The target was an acyl carrier protein from Streptomycetaceae.

Target sequence: MTEQQLTAYLVEFIADILDLPPGEVGTDVPLEYLGVDSATALVLVTCLSEYLRREVRPVEVFDHPSVQELAEHLAGPVSEGAGAA

Starting nanobody, numbered sequentially along the chain: QVQLQESGGGLVQAGGSLRLSCAASGNISIVLLMGWYRQAPGKERELVAGINIPNIINYADSVKGRFTISRDNAKNTVYLQMNSLKPEDTAVYYCAVEAFVDILTNRYEMYWGQGTQVTVSS

Folding the sequences together gives this model.
Amino acid sequence: MTEQQLTAYLVEFIADILDLPPGEVGTDVPLEYLGVDSATALVLVTCLSEYLRREVRPVEVFDHPSVQELAEHLAGPVSEGAGAA
Amino acid sequence: QVQLQESGGGLVQAGGSLRLSCAASGNISIVLLMGWYRQAPGKERELVAGINIPNIINYADSVKGRFTISRDNAKNTVYLQMNSLKPEDTAVYYCAVEAFVDILTNRYEMYWGQGTQVTVSS
Repeated sequence: MTEQQLTAYLVEFIADILDLPPGEVGTDVPLEYLGVDSATALVLVTCLSEYLRREVRPVEVFDHPSVQELAEHLAGPVSEGAGAA
Repeated sequence: QVQLQESGGGLVQAGGSLRLSCAASGNISIVLLMGWYRQAPGKERELVAGINIPNIINYADSVKGRFTISRDNAKNTVYLQMNSLKPEDTAVYYCAVEAFVDILTNRYEMYWGQGTQVTVSS
């Protein structure tokens, strides 16, 4: 999954759940400034896990709190999933 | 509790069309999926078409190009336009909605309609 594909997913998700035009979703703005609260973030984690077919944990969203940062993180290698050693 | 009301099923000749509707009502939280499943006698229930947040549409391969799913969020209604119907499309069609019961505990459930019979004669 590319960073570009993940950015598009996150923009569409935020636009859908907050009833905004996708062009109004800033990718470098903190998610809370867009109106994403903790409950919405938990829904996002659930949906991302299903979309990526792997576990995405709430801490991953918390530690990467913009569309740009989160997309970059999710597009990177999943080192913990590569063996959980 | 979510209540689903389906309509639009029936008997049609091969090559014909039907349009299914499903209205969701009750205490509806954030919806993860609205869609249609079907079950023919002696077969497992299978996804026909679904709309997942964020507007991701999926079709079973057997219906691609013939069926179109759409929704009207203002009415909490999902539609299935079924064109070029074949005898193998004969089944009970179930509306399905997957929605959160409790976001904080990450609990969500699938709600089902009572089903509507679609019969396609050759």

All structures and binding effects here were estimated by modelling, and none was tested experimentally.

## Step 1: positions 52 and 108

The nanobody received p.Asn52Tyr in CDR2 and p.Tyr108Arg in CDR3. The starting design had no reliable placement on the target, so neither old residue had known contacts. The pair was predicted to stabilize the complex, and the variant became the parent, the base for subsequent mutations. Tyr52 hydrogen-bonded to target Glu50, and Arg108 formed a salt bridge with it. Meeting one carboxylate from two loops probably helped anchor the nanobody.

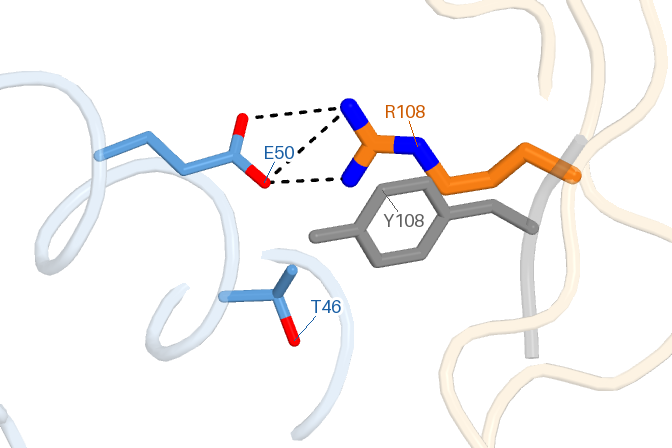
p.Tyr108Arg beside target Thr46 and Glu50, with the old side chain gray, the new one orange and target residues blue. Each close-up shows one of several predicted models, with close polar atoms joined by dashes; the description keeps to bonds found in a majority of the models.

## Step 2: positions 54 and 108

p.Pro54Trp replaced a CDR2 proline resting on target Tyr9, Glu12 and Phe13, while p.Arg108Ser removed the partner of target Glu50. The variant was a far poorer predicted binder and was dropped. It could not be placed reliably. Tryptophan may have been too large for the proline's site, and serine lacks arginine's reach and charge.

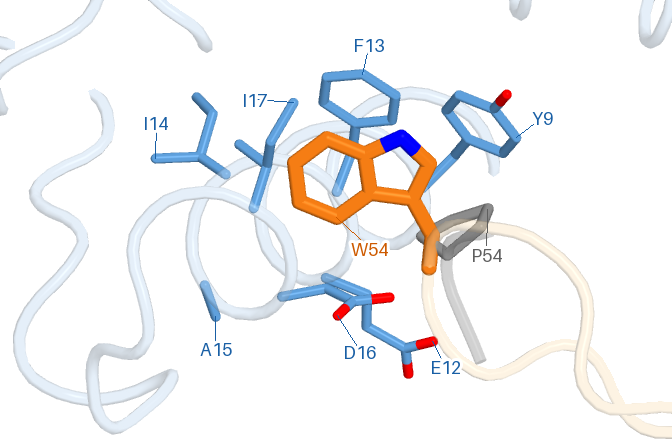
p.Pro54Trp overlaid on the parent's pose, near target Tyr9, Glu12 and Phe13.

## Step 3: positions 52, 54, 103 and 104

This step combined p.Tyr52Lys, p.Pro54Leu, p.Ile103Phe and p.Leu104Gly. Tyr52 had hydrogen-bonded to target Glu50, and Pro54 had lain against target Tyr9, Glu12 and Phe13. In CDR3, Ile103 had contacted target Ala39, Leu42 and Val43, while Leu104 grazed Leu42. The set was predicted to be strongly deleterious, and the parent stayed. No dependable binding mode emerged, perhaps because both loops were disturbed at once.

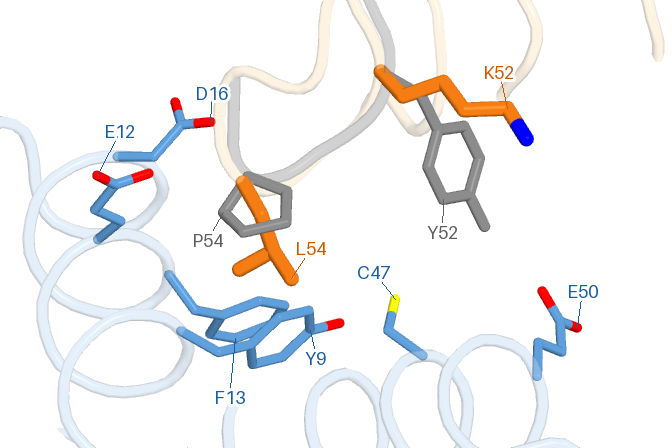
p.Pro54Leu and p.Tyr52Lys overlaid on the parent's pose, with target Tyr9, Glu12, Phe13 and Glu50.

## Step 4: positions 30, 106 and 108

p.Ile30Met altered a CDR1 residue lying on target Ile17 and Val43. With it came p.Asn106Ser, at a light contact with target Thr46, and p.Arg108His, at the salt bridge to target Glu50. Far inferior by the score, this variant was discarded. Its position on the target was uncertain. Histidine, shorter and mostly uncharged, was probably a weak substitute for arginine, though the other mutations may have contributed.

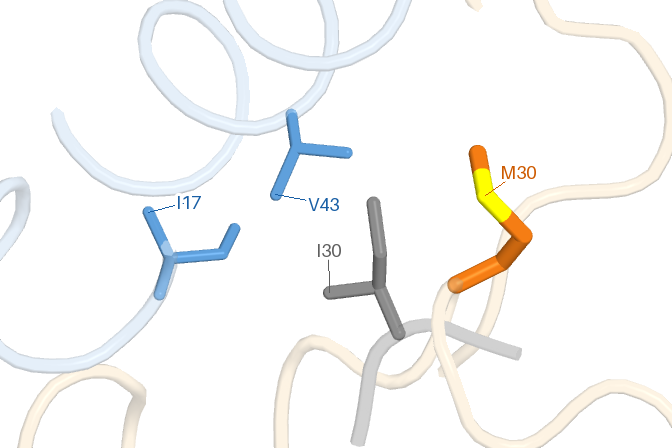
p.Ile30Met beside target Ile17 and Val43.

## Step 5: positions 53, 55, 105 and 108

The mutations were p.Ile53Leu, p.Asn55Gly, p.Thr105Arg and p.Arg108Ala. Ile53 in CDR2 had leaned on target Phe13 and Ile17, Asn55 and Thr105 had no persistent contacts, and Arg108 had paired with target Glu50. Together they were predicted to destabilize the complex severely and were not kept. The model found no convincing arrangement. Three such results now shared the loss of Arg108, suggesting that its salt bridge mattered, although it was never removed alone.

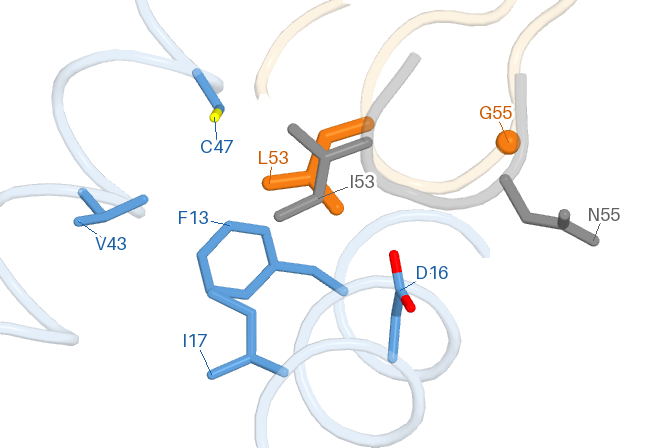
p.Ile53Leu and p.Asn55Gly near target Phe13, Asp16 and Ile17.

## Step 6: positions 30, 100 and 104

p.Ile30Leu, p.Phe100Tyr and p.Leu104Glu were made together. On the target, Ile30 had touched Ile17 and Val43, Phe100 of CDR3 had touched Val43, and Leu104 had brushed Leu42. A much poorer predicted binder resulted, leaving the parent in place. No trustworthy pose remained. Reshaping one side chain and adding a hydroxyl to another may have spoiled the nonpolar fit around target Val43.

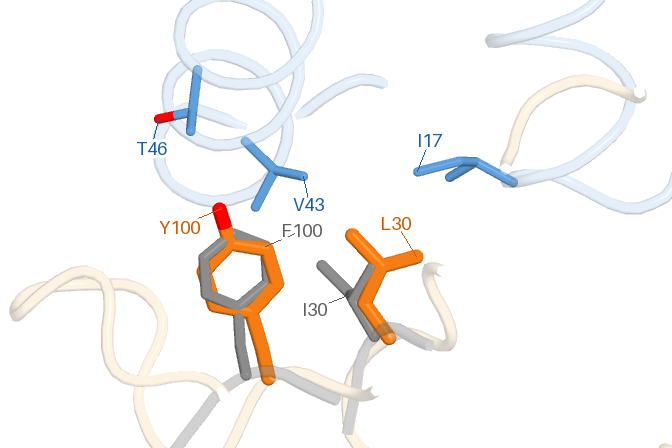
p.Ile30Leu and p.Phe100Tyr with target Ile17, Val43 and Thr46.

## Step 7: positions 32, 33 and 56

CDR1 received p.Leu32Ile and p.Leu33Phe, and CDR2 received p.Ile56Val. Leu32 had only skimmed target Cys47, Leu33 had no lasting contact, and Ile56 had rested on target Tyr51. The combination was predicted to be beneficial and became the parent. Ile32 now sat against target Cys47, as did the nanobody's Ile53. Val56 reached both Tyr9 and Tyr51 of the target, while Phe33 stayed unengaged. Closer nonpolar packing apparently outweighed the loss of Tyr52's hydrogen bond to target Glu50.

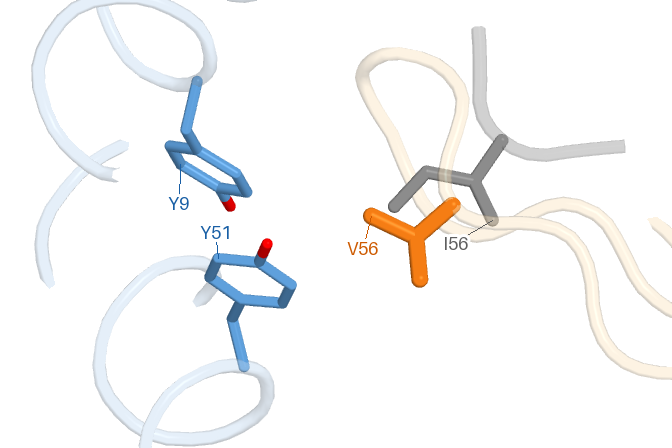
p.Ile56Val beside target Tyr9 and Tyr51.

## Step 8: positions 53, 55, 98 and 100

p.Ile53Tyr and p.Asn55Gly in CDR2 accompanied p.Glu98Ala and p.Phe100Ile in CDR3. Ile53 had contacted target Phe13 and Cys47, Asn55 had grazed target Glu12, Glu98 had no stable partner, and Phe100 had covered target Val43 and Thr46. The variant was far superior by the score and took over as parent.

The pose shifted. Tyr53 retained both packing partners and added hydrogen bonds to target Asp16 and, through backbone, target Tyr9. Ile100 still covered Val43 and Thr46, Gly55 made no regular contact, and Ala98 lightly met target Glu50. The nanobody's Ile32 and Phe33 also reached Glu50, and its framework Leu47 met target Arg53. Lost were the contacts of Ile30 with target Val43 and Pro54 with target Tyr9, and the salt bridge from Arg71 to target Asp16. Tyrosine plausibly suited a nonpolar patch with an acidic rim, and removing Glu98 may have relieved repulsion from Glu50, but neither effect was isolated.

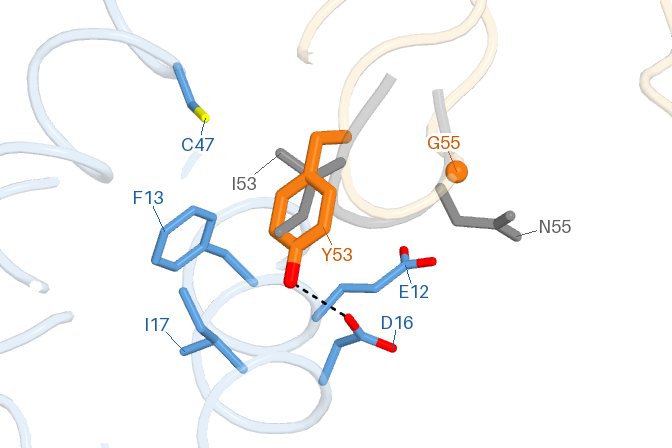
p.Ile53Tyr and p.Asn55Gly near target Glu12, Phe13, Asp16 and Cys47.

## Step 9: positions 32 and 54

p.Ile32Leu reverted a residue lying on target Thr46, Cys47 and Glu50, and p.Pro54Ala changed one lying on target Glu12, Phe13 and Asp16. The pair was predicted to be highly deleterious and was rejected. The nanobody no longer had a well-defined placement. Tryptophan, leucine and alanine at position 54 had now all appeared in such variants, hinting that proline's ring and rigid backbone mattered more than size, though each came with other mutations.

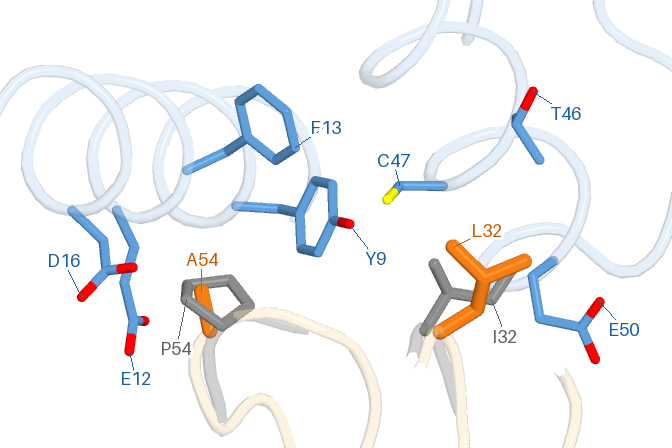
p.Pro54Ala and p.Ile32Leu overlaid on the parent's pose, with target Glu12, Phe13, Asp16, Thr46, Cys47 and Glu50.

## Step 10: positions 100 and 110

CDR3 received p.Ile100Asp, where isoleucine had covered target Val43 and Thr46, and p.Met110Ser, where methionine had brushed target Glu50. These were predicted to destabilize the complex, so the parent was retained. Neither new residue held a contact, and the nanobody's Asn106 lost its hydrogen bond to the backbone of target Leu42. A short, charged aspartate probably could not replace isoleucine on this largely nonpolar surface.

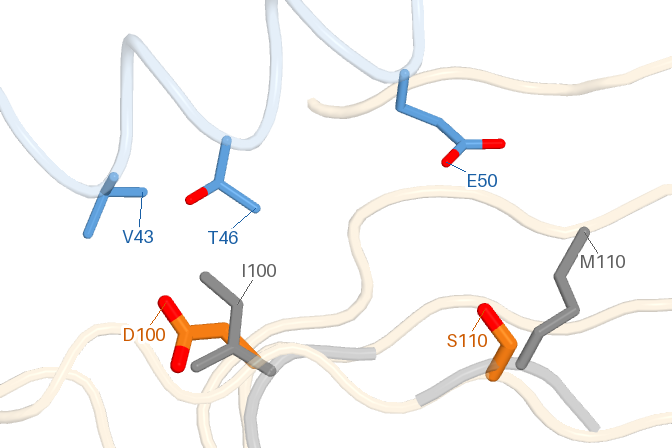
p.Ile100Asp and p.Met110Ser with target Val43, Thr46 and Glu50.

## Step 11: positions 32, 53 and 110

This variant carried p.Ile32Leu, p.Tyr53Lys and p.Met110Thr. Ile32 had contacted target Thr46, Cys47 and Glu50, and Met110 had grazed Glu50. Tyr53 had rested on target Phe13 and Cys47, with hydrogen bonds to target Tyr9 and Asp16. It was a far poorer predicted binder and was set aside. Its docking was unresolved. Lysine could in principle pair with Asp16 but offers no aromatic face to Phe13, and the reversion at position 32 may also have hurt.

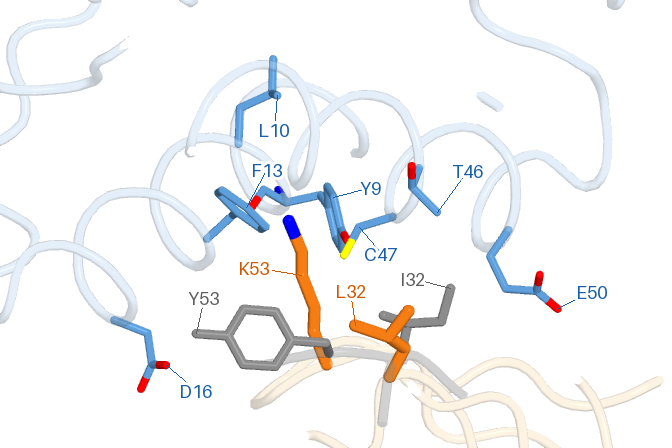
p.Tyr53Lys and p.Ile32Leu overlaid on the parent's pose, near target Tyr9, Phe13, Asp16, Cys47 and Glu50.

## Step 12: positions 104 and 110

p.Leu104Glu changed a residue now without regular contacts, and p.Met110Thr changed one at the fringe of target Glu50. The pair was predicted to be neutral, and the parent stood. Neither new side chain engaged the target consistently, suggesting that both positions were peripheral.

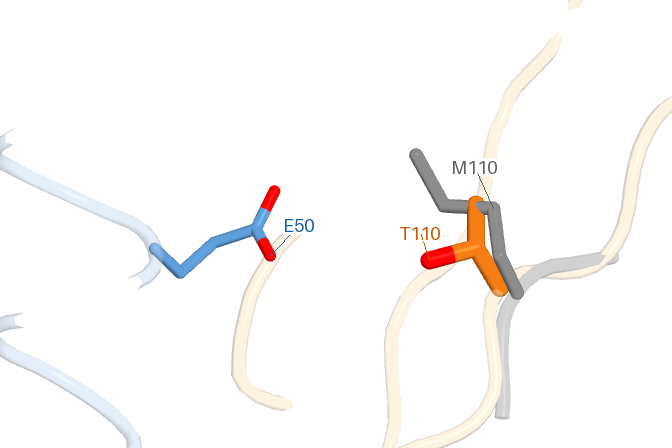
p.Met110Thr near target Glu50.

## Step 13: positions 28, 31 and 106

p.Ile28Leu and p.Val31Ile affected CDR1 residues with no persistent contacts. p.Asn106Val replaced a residue that lay on target Leu42 and hydrogen-bonded to its backbone and to target Thr46. The variant was about level by the score and was not adopted. Leu28 and Ile31 remained unengaged, while Val106 rested on target Leu42 and Val43. Nonpolar contact may have compensated for the missing hydrogen bonds.

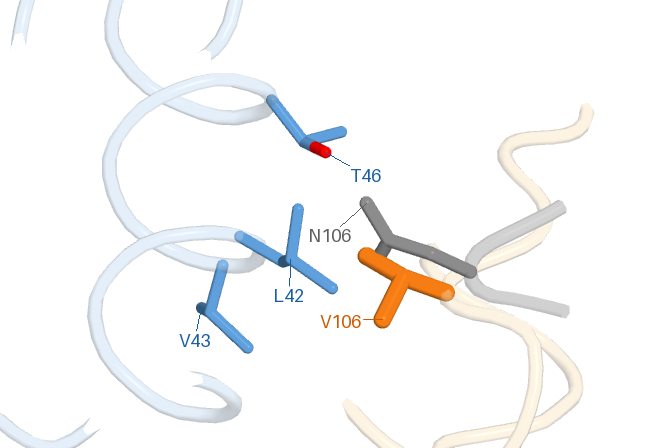
p.Asn106Val beside target Leu42, Val43 and Thr46.

## Step 14: positions 52 and 100

p.Tyr52Thr removed a ring lying against target Glu50 and Tyr51, and p.Ile100Phe restored the original residue over target Val43 and Thr46. A large destabilization of the complex was predicted, and the parent was kept. No reliable pose was found. Threonine probably could not span tyrosine's contacts. Phe100 had been accommodated earlier but may have fitted the shifted pose less well.

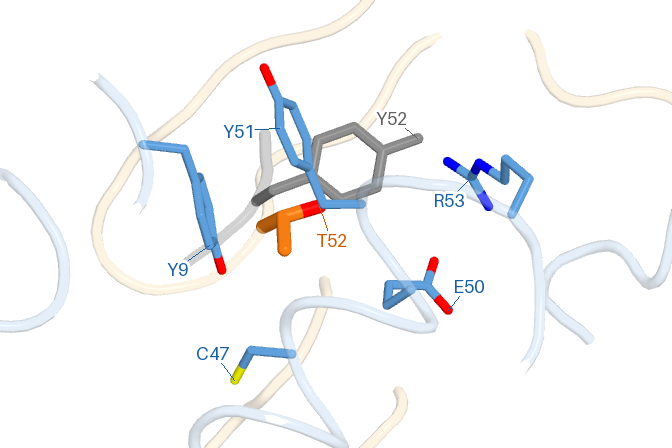
p.Tyr52Thr near target Glu50 and Tyr51.

## Step 15: positions 99, 104 and 110

CDR3 received p.Ala99Arg, p.Leu104Glu and p.Met110Thr. Of the old residues, only Met110 had touched the target, lightly, at Glu50. The variant was a better predicted binder and became the parent.

Arg99 had no steady partner, while Glu104 and Thr110 just reached target Leu42 and Glu50, respectively. The nanobody's Ile103 gained packing on target Val43 and its Arg108 on target Ser49 and Glu50, while its Asn106 lost packing on Leu42. Since the other two mutations were neutral together in step 12, Arg99 appeared to make the difference. No direct contact explained this; it may have reshaped the loop or complemented the target's net negative charge.

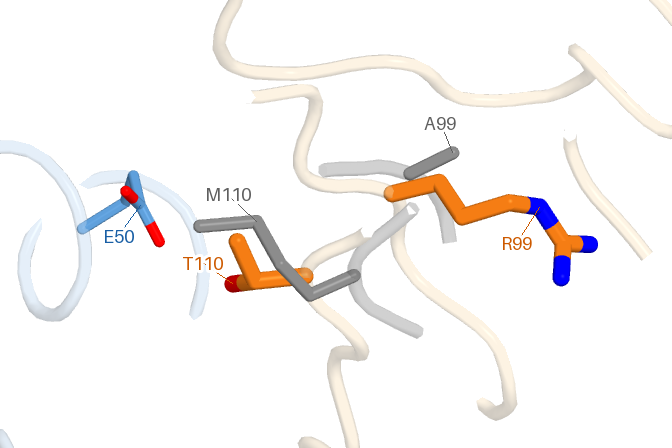
p.Met110Thr and p.Ala99Arg with target Glu50.

## Step 16: positions 52, 58 and 110

The mutations were p.Tyr52Lys, p.Asn58Ser and p.Thr110Val. Tyr52 had lain against target Glu50 and Tyr51, Asn58 in CDR2 had skimmed target Met1 and Tyr51, and Thr110 had skimmed Glu50. They were predicted to be strongly deleterious and were discarded. The binding mode became uncertain. Tyr52 was the likeliest loss, as its ring supplied packing that lysine's charge might not replace.

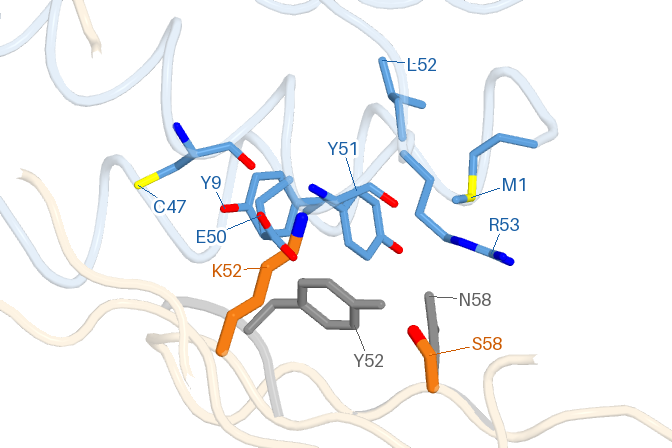
p.Tyr52Lys and p.Asn58Ser overlaid on the parent's pose, near target Met1, Glu50 and Tyr51.

## Step 17: positions 53, 58 and 110

p.Tyr53Asp replaced the residue that rested on target Phe13 and hydrogen-bonded to target Tyr9 and Asp16. p.Asn58Thr and p.Thr110His altered marginal contacts, with target Met1 and Tyr51 and with target Glu50, respectively. The result was far inferior by the score, and the parent remained. It could not be positioned with confidence. Aspartate probably both lost the aromatic packing and put negative charge beside Asp16.

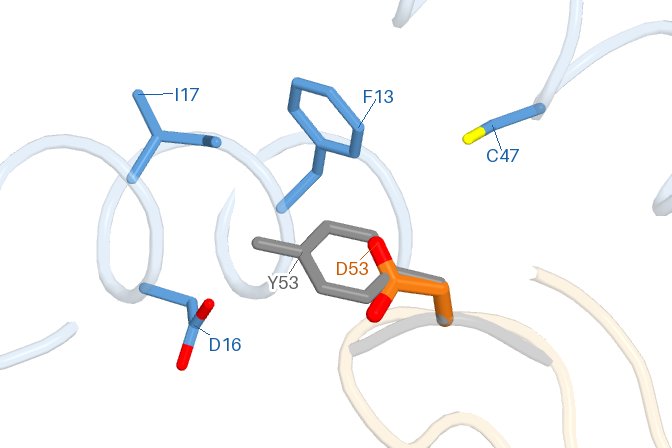
p.Tyr53Asp overlaid on the parent's pose, with target Phe13 and Asp16.

## The final design and the target's preferences

The best design came from step 15 and carried the mutations of steps 1, 7, 8 and 15. It was a far better predicted binder than the start, with a confidently modelled interface.

Final nanobody: QVQLQESGGGLVQAGGSLRLSCAASGNISIVIFMGWYRQAPGKERELVAGIYYPGVINYADSVKGRFTISRDNAKNTVYLQMNSLKPEDTAVYYCAVARIVDIETNRRETYWGQGTQVTVSS

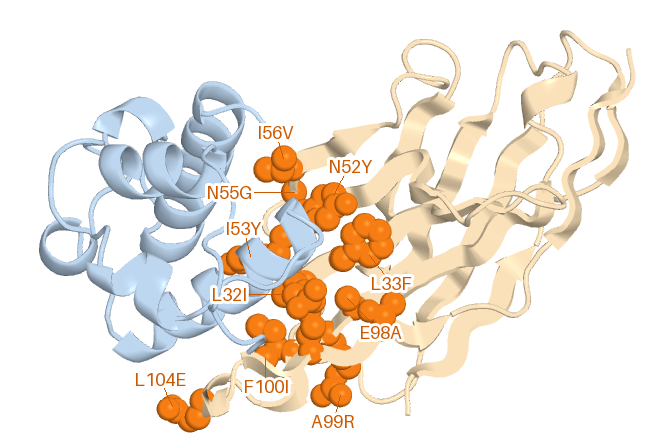
The whole final complex, with the target pale blue, the nanobody pale orange and side chains differing from the start as orange spheres.

The predictions favored covering a largely helical face of the target while meeting its acidic side chains. Around target Glu50, they favored the nanobody's Arg108 for a salt bridge, aromatic Tyr52 and Phe33 for packing, and a small, uncharged Ala98. At target Tyr9, Glu12, Phe13 and Asp16, they favored CDR2 with Tyr53 for packing and hydrogen bonds, a rigid Pro54 and a compact Val56. Over target Val43, Thr46 and Cys47, they favored the branched nonpolar side chains of Ile32, Ile100 and Ile103. Nanobody position 106 accepted asparagine or valine, positions 104 and 110 tolerated some change, and Arg99 seemed to help indirectly.

The predictions disfavored variants that removed Arg108 or Pro54, replaced Tyr52 or Tyr53 with small or charged residues, returned position 32 to leucine, or put aspartate at position 100. Because mutations always came in groups, these preferences for individual positions remained inferences.